Side-chain swaps in a minibinder against a Muldoonvirus endonuclease

The target is a site-specific RNA endonuclease from Muldoonvirus, or possibly one domain of it.

Target sequence: MSAEVHIRRSKIRRMFEQQFRVLNNKIEQAMINTGYGAKFHIKYSPHFLDRVIMRDIEEKSVLDLLSSFGNEVVFEEVMDYLFLPPVPDDMKLDPNVRYRELRLEITNGKLWIGLTADKVQHSPDTYGLCCRMGIVNEKRMAGKTSTRLIDLRKD

Starting binder sequence: QSEMDAFLDILYEAIVDLEEQLERIEEASSESSGDSPADSESPENLEIMIEILEFAMQRLYRRFARAQQ

A model of the two together, with the target as the first chain:
Amino acid sequence: MSAEVHIRRSKIRRMFEQQFRVLNNKIEQAMINTGYGAKFHIKYSPHFLDRVIMRDIEEKSVLDLLSSFGNEVVFEEVMDYLFLPPVPDDMKLDPNVRYRELRLEITNGKLWIGLTADKVQHSPDTYGLCCRMGIVNEKRMAGKTSTRLIDLRKD
Amino acid sequence: QSEMDAFLDILYEAIVDLEEQLERIEEASSESSGDSPADSESPENLEIMIEILEFAMQRLYRRFARAQQ
């Protein structure tokens, strides 16, 4: 990995650390404003950061798309998803239960960011979400049963 | 910990790659050309591979949760 790539990665990492804190403060405010009594905390994996760089995805585009999680309508949609029960460890599904989808994705029609919900909840009022995937694909198909999609094009 | 987290990232990425292959096959079919890459997988095989990887992701959550304990 070249010195230029290391410098860029460090710059983007520092920006993400700052901006994810700002975003998580907005998510907490959305919890207060909607009265949900629970919130989520959004983070990213090192792999997500590396893919943003490797795919030459503009970091501002990533942060702009993620900023939507602080919007109250989007916040409520995410909380409804997180309130669904996770698939049981033994994979024995109750046909009368709707389970949380394996993946959560958000898109503006060009950029797609994929997230997973943390299985272990560190507190009863805070869920974890981790950014794992980022891709620019204007032709990516919706409607996957394993994925809950937040599609910002639909308004 | 971090190794298990890295494996989740690898599985997610593999699923996305397979989904993109399916999208290209669907696009080629709708164009009525019938041209597929010579070594492309069948749509049925790609769907099976995705299901296997999704199953693996679900099982990895169990290991990840125990590692956090």

All structures and binding changes here are computational predictions, not experimental observations.

1. Are the binder swaps Y12W, E54A and R62Y likely to strengthen binding over the starting design, our first reference? Prediction: No, they probably weaken it greatly. On the binder's first helix, Y12 lies against the target's R103, G114, T116, R132 and M133 and hydrogen-bonds to its E105. Tryptophan keeps the packing but loses that bond. On the second helix, A54 gives up a salt bridge to target R103 and a hydrogen bond to S146, while Y62 moves from target D89 to V87 and K119. The missing polar contacts may be the cost, but no swap is isolated. The reference stays.

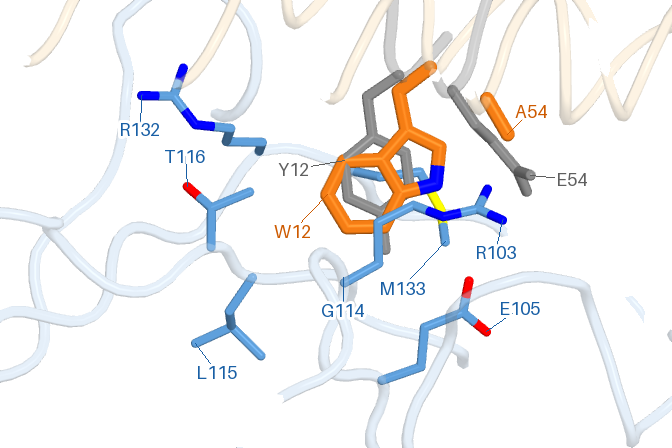
Y12W and E54A near target R103, E105, R132 and M133, with old side chains gray, new ones orange and target residues blue. In every panel, a dashed line is a polar contact in that particular model; the discussion ignores those that don't recur across predictions.

2. Should the combination E19Q, E23M and Y61F be avoided? Prediction: Yes, binding drops sharply. E19, on the first helix, forms salt bridges with target R103 and R140, whereas neutral glutamine manages only a hydrogen bond to R140. M23 still rests on target R140 and M141 but cannot make glutamate's hydrogen bonds. On the second helix, F61 touches target T116 instead of K119. Removing acid from beside two arginines is a plausible cause, and the mutant is dropped.

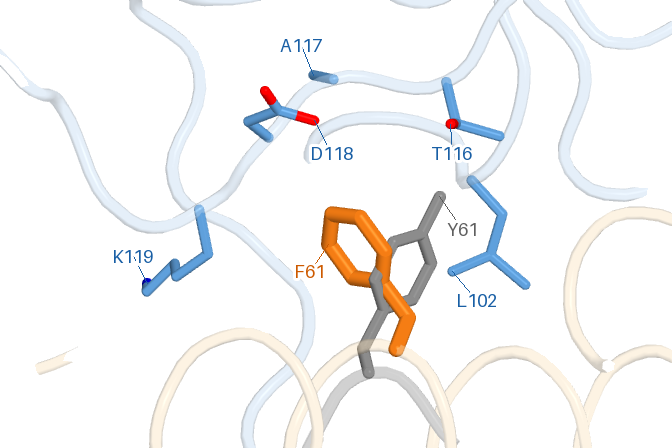
Y61F among target L102, T116, A117, D118 and K119.

3. What happens to affinity when E23N and R62N are introduced? Prediction: Affinity rises. The shorter N23 loses hydrogen bonds to target N137 and M141 and only grazes the surface, while binder E20 gains a salt bridge to target R140. N62 stays against target D89 and adds a hydrogen bond to the backbone of P88. These new bonds may outweigh the losses, and E23's bonds seem dispensable. This mutant becomes the reference, carrying both swaps forward.

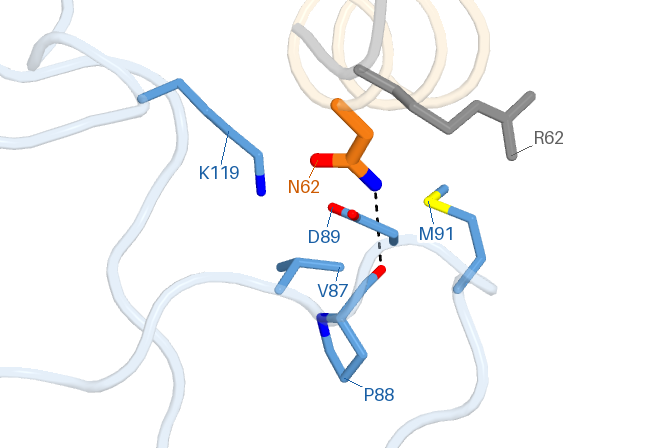
R62N beside target V87, P88, D89, M91 and K119.

4. What is the best estimate for E19D, E47D and E54K: stronger, weaker or preserved binding? Prediction: Much weaker, by this estimate. No reliable bound arrangement emerges, so only the old contacts can guide us. Aspartate may be too short to reach target R103 and R140 as E19 does, and K54 puts a positive charge where glutamate paired with R103. Binder E47 has no lasting contact to lose. The reference stands.

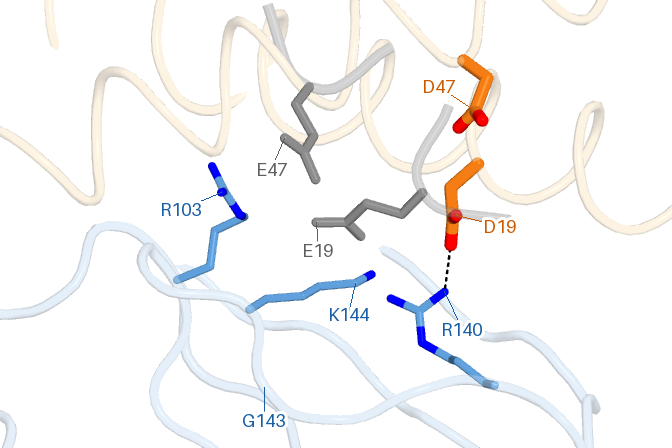
E19D and E47D, shown with target R103, R140, G143 and K144.

5. What do D5N, E19Y and N62D do to binding? Prediction: They weaken it severely. Again the binder cannot be placed with confidence. The first two swaps remove charges that pair with target arginines, D5 with R132 and E19 with R103 and R140. The third puts an acid beside the target's acidic D89. Any of these could contribute, and none is kept.

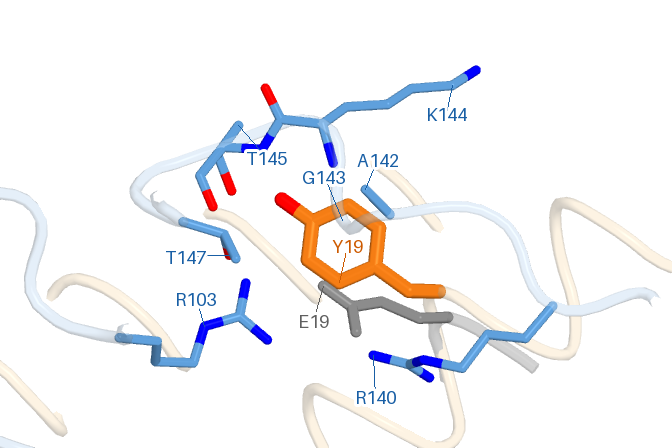
E19Y laid onto the earlier design's pose, near target R103, R140 and K144.

6. Are D5K, E27L and R59M likely to strengthen binding? Prediction: No, they probably weaken it a great deal. The binder shifts on the target, and K5 pairs with target D89, whereas D5 held R132. L27, at the far end of the first helix, loses the salt bridge to target K139, and M59 on the second helix leaves target M91. Reversing the charge beside R132 may be what displaces the binder. The reference is unchanged.

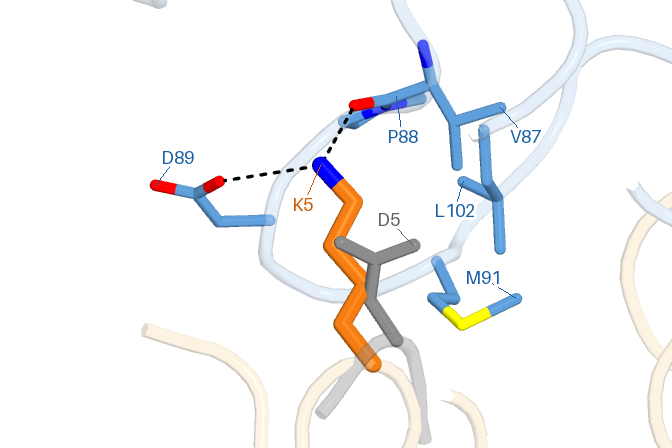
D5K with the old binder laid onto the new pose, near target D89, M91 and L102.

7. Should E47D with Q58I be avoided? Prediction: Yes, binding drops. Binder position 47 makes no steady contact as either acid. Q58, on the second helix, spans target V87, M91 and L102, but branched isoleucine reaches only the latter two. Binder N62 also trades its bond to the target's P88 backbone for one to K119. Reach may matter more here than hydrophobicity, though Q58I is not tested alone. Neither swap is kept.

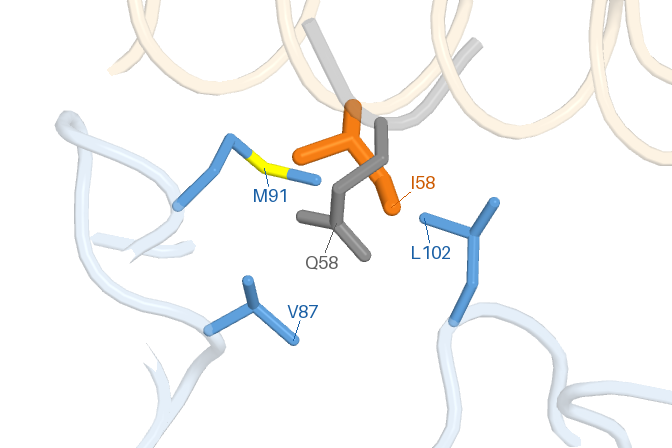
Q58I against target V87, M91 and L102.

8. What happens to affinity when E3L and A65I are introduced? Prediction: Affinity holds about steady. Binder position 3 stays clear of the target. Near the end of the second helix, isoleucine reaches target D118, which alanine does not, and binder R66 gains a salt bridge to target D89. Binder Y61, however, lets go of target D118 and K119, so gains and losses may cancel. The reference stays.

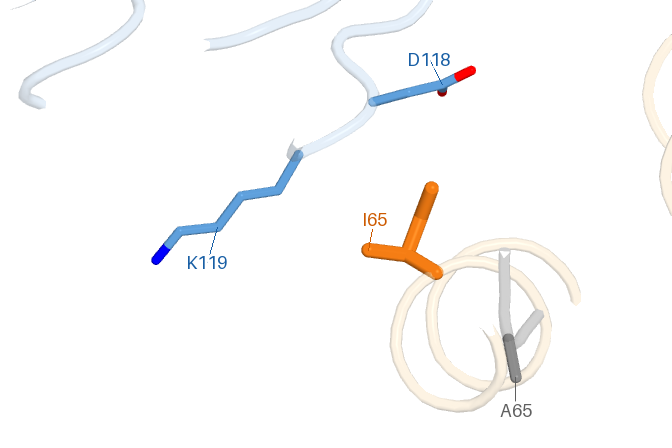
A65I with the old binder laid onto the new pose, beside target D118 and K119.

9. Would L8Y with Q58E strengthen, weaken or preserve binding? Prediction: Weaken it greatly, by this estimate. On the first helix, Y8 keeps leucine's contact with target R132 and adds T116. E58 touches the same target residues as glutamine, while binder Y61 loses target L102. The contacts do little to explain the drop, although a charge against nonpolar V87, M91 and L102 could be costly, as could the ring's bulk. The mutant is set aside.

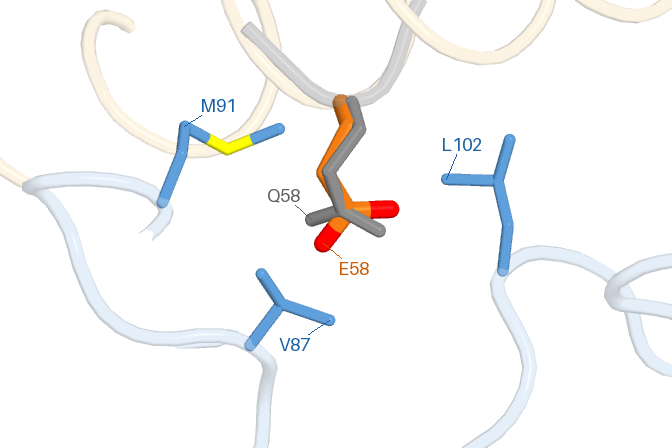
Q58E against target V87, M91 and L102.

10. What do D9R, E13K and M57V do to binding? Prediction: They weaken it drastically. No dependable complex is found. In the reference's first helix, D9 bonds to target S45 and R132, and E13 to target H47, R51 and R55. Reversing both charges sets positive side chains against arginines, which probably repel them. V57 also shortens a side chain that rests on target L102. The reference stands.

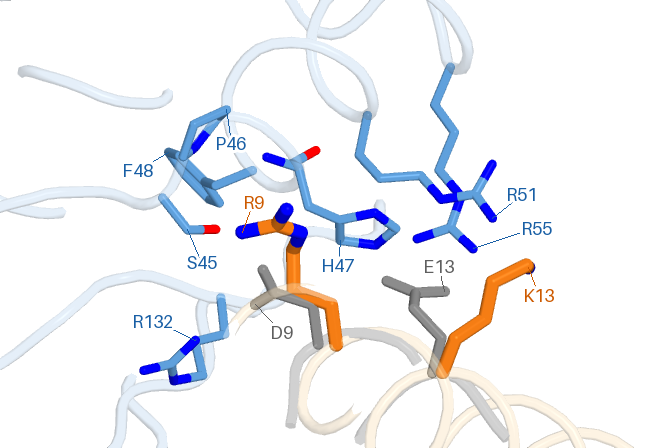
D9R and E13K laid onto the earlier design's pose, near target S45, H47, R51, R55 and R132.

11. Are E20Q, E27R and N62D likely to strengthen binding? Prediction: No, they probably weaken it substantially. Q20 loses the salt bridge to target R140 and only brushes I135 and N137. R27 cannot pair with target K139 as glutamate does. D62 gains a salt bridge to target K119, but loses the P88 backbone bond and sits close to the like charge of D89. A poorer overall charge match is the likely explanation, and nothing is carried forward.

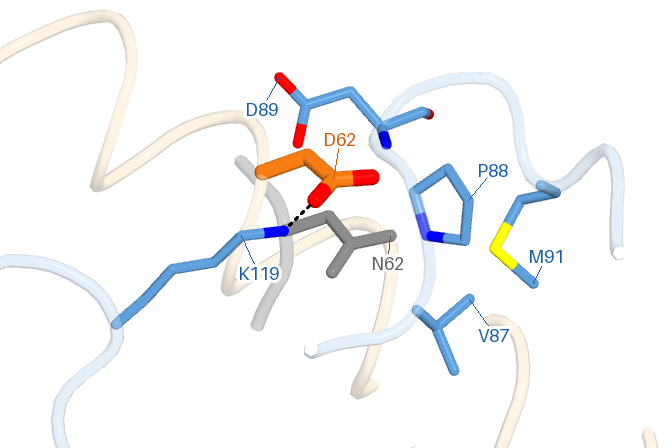
N62D beside target P88, D89 and K119.

12. Should the combination E54V, F64Y and A65I be avoided? Prediction: No, it boosts binding. V54 exchanges glutamate's bonds to target R103 and S146 for packing on T145. Y64 settles on target D118, where phenylalanine only skimmed K119, and I65 meets both. Binder R66 again pairs with target D89, and Y61 again releases D118 and K119. Since A65I brought no predicted gain in mutant 8, the other swaps or the combination may be responsible. This mutant becomes the reference, with all three swaps.

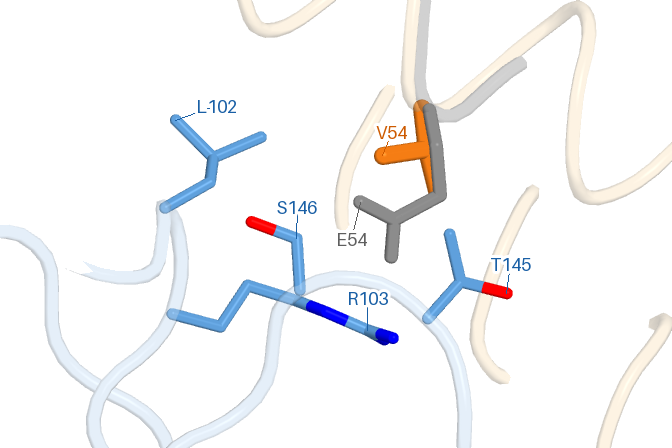
E54V near target L102, R103, T145 and S146.

13. What happens to affinity when S29H and F55R are introduced? Prediction: Affinity is essentially unchanged. Position 29, late in the first helix, has no steady target contact before or after. On the second helix, R55 lies against target M91 as F55 does, presumably using its hydrocarbon stem in place of the ring. The reference stays.

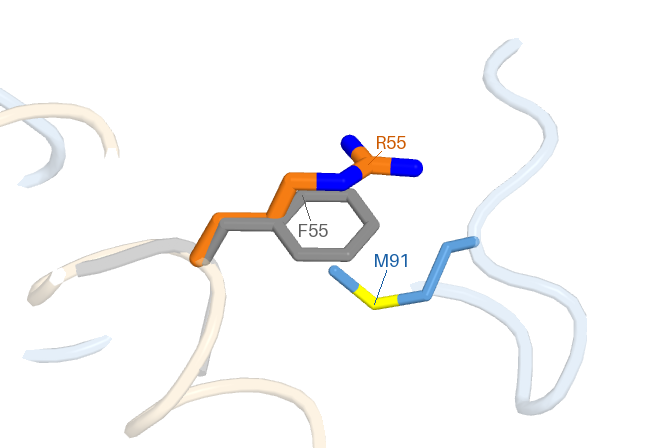
F55R beside target M91.

14. What is the best estimate for E31A with F55R: stronger, weaker or preserved binding? Prediction: Preserved, by this estimate. Binder position 31 stays off the target, so this acid has no partner to lose. Binder R55 keeps the contact with target M91, and binder R59 loses its own at no evident cost. Neither swap is adopted.

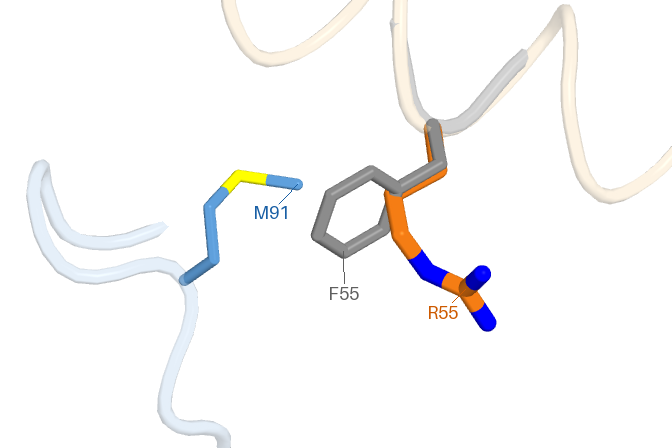
F55R against target M91.

15. What do F7M, L8I and E51R do to binding? Prediction: Nothing notable; binding holds steady. Position 7 makes no lasting contact, and I8 rests on target R132 like the similarly sized leucine. Binder position 51, on the second helix, only grazes target T145 with either charge, which may be why this reversal is tolerated. The reference is retained.

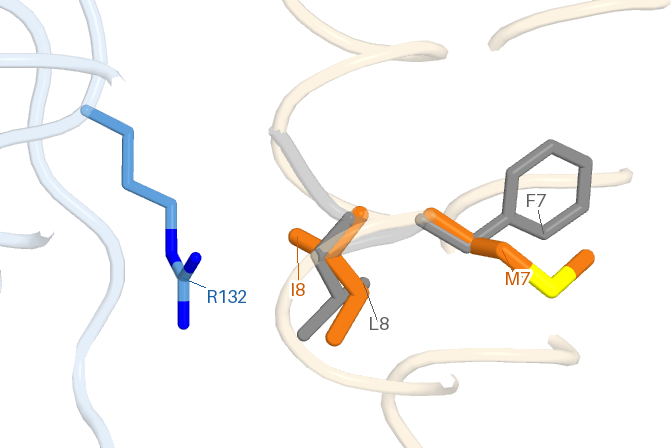
L8I and F7M, shown with target R132.

16. Are L8E and E19W likely to strengthen binding? Prediction: No, they probably weaken it greatly. No trustworthy placement is found. E8 replaces a nonpolar contact on target R132, which binder D5 and D9 already pair with. W19 substitutes a bulky, uncharged ring for the acid bridging target R103 and R140. Every mutant that replaces E19 fares badly, though each carries other swaps too. The reference stays.

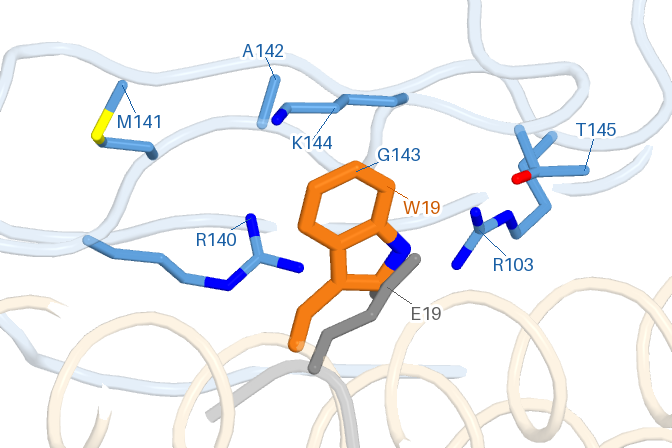
E19W laid onto the earlier design's pose, near target R103, R140 and K144.

17. Should L8I with F55R be avoided? Prediction: Not necessarily; the pair is neutral. I8 preserves the packing on target R132, and binder R55 that on target M91, in line with their earlier appearances. The reference is unchanged.

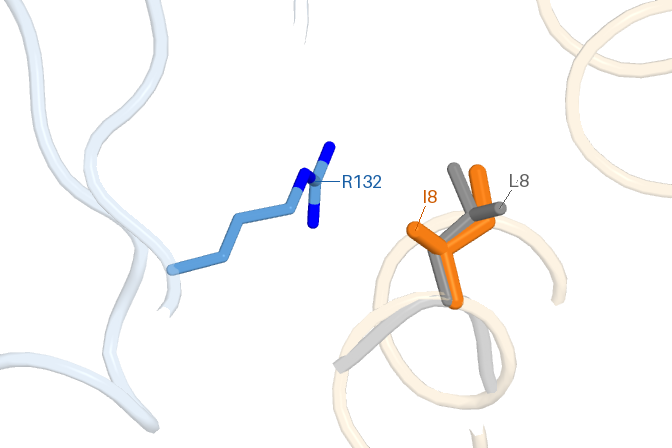
L8I beside target R132.

The best design overall is mutant 12, which carries E23N, E54V, R62N, F64Y and A65I. It has a confidently modelled interface and is predicted to bind better than the starting design.

Final binder sequence: QSEMDAFLDILYEAIVDLEEQLNRIEEASSESSGDSPADSESPENLEIMIEILVFAMQRLYNRYIRAQQ

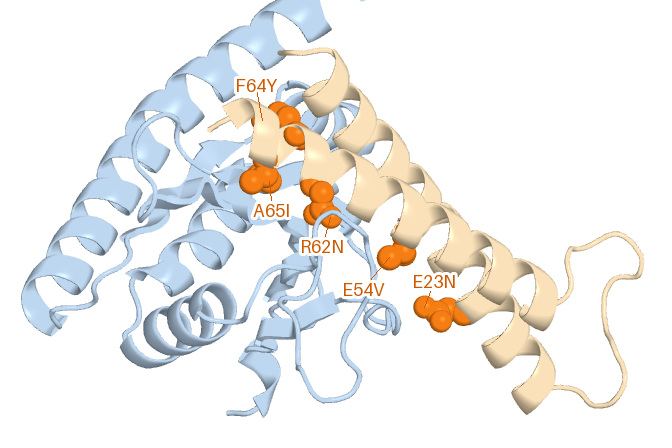
The whole final complex, with the target pale blue, the binder pale orange and side chains that differ from the start as orange spheres.

What does this target want from a binder? With the caution that swaps were always tested in groups, the predictions favor an acidic first helix: D5 and D9 for target R132, E13 for target R51 and R55, E19 for target R103 and R140, E20 for R140, and E27 for K139. Among these acids, they favor tyrosine at binder position 12, which both packs and bonds to target E105, and leucine or isoleucine at 8.

On the second helix, they favor mostly uncharged contacts: M57, Q58 and Y61 around target L102, N62 at the target's P88 backbone, and the combination of V54 on target T145 with Y64 and I65 on target D118 and K119. Binder position 55 accepts phenylalanine or arginine, and positions 3, 7, 29, 31 and 51 appear tolerant. The predictions argue against neutralizing or reversing the paired acids of the first helix, shortening E19, placing lysine at 54, or putting acids at 8, 58 or 62.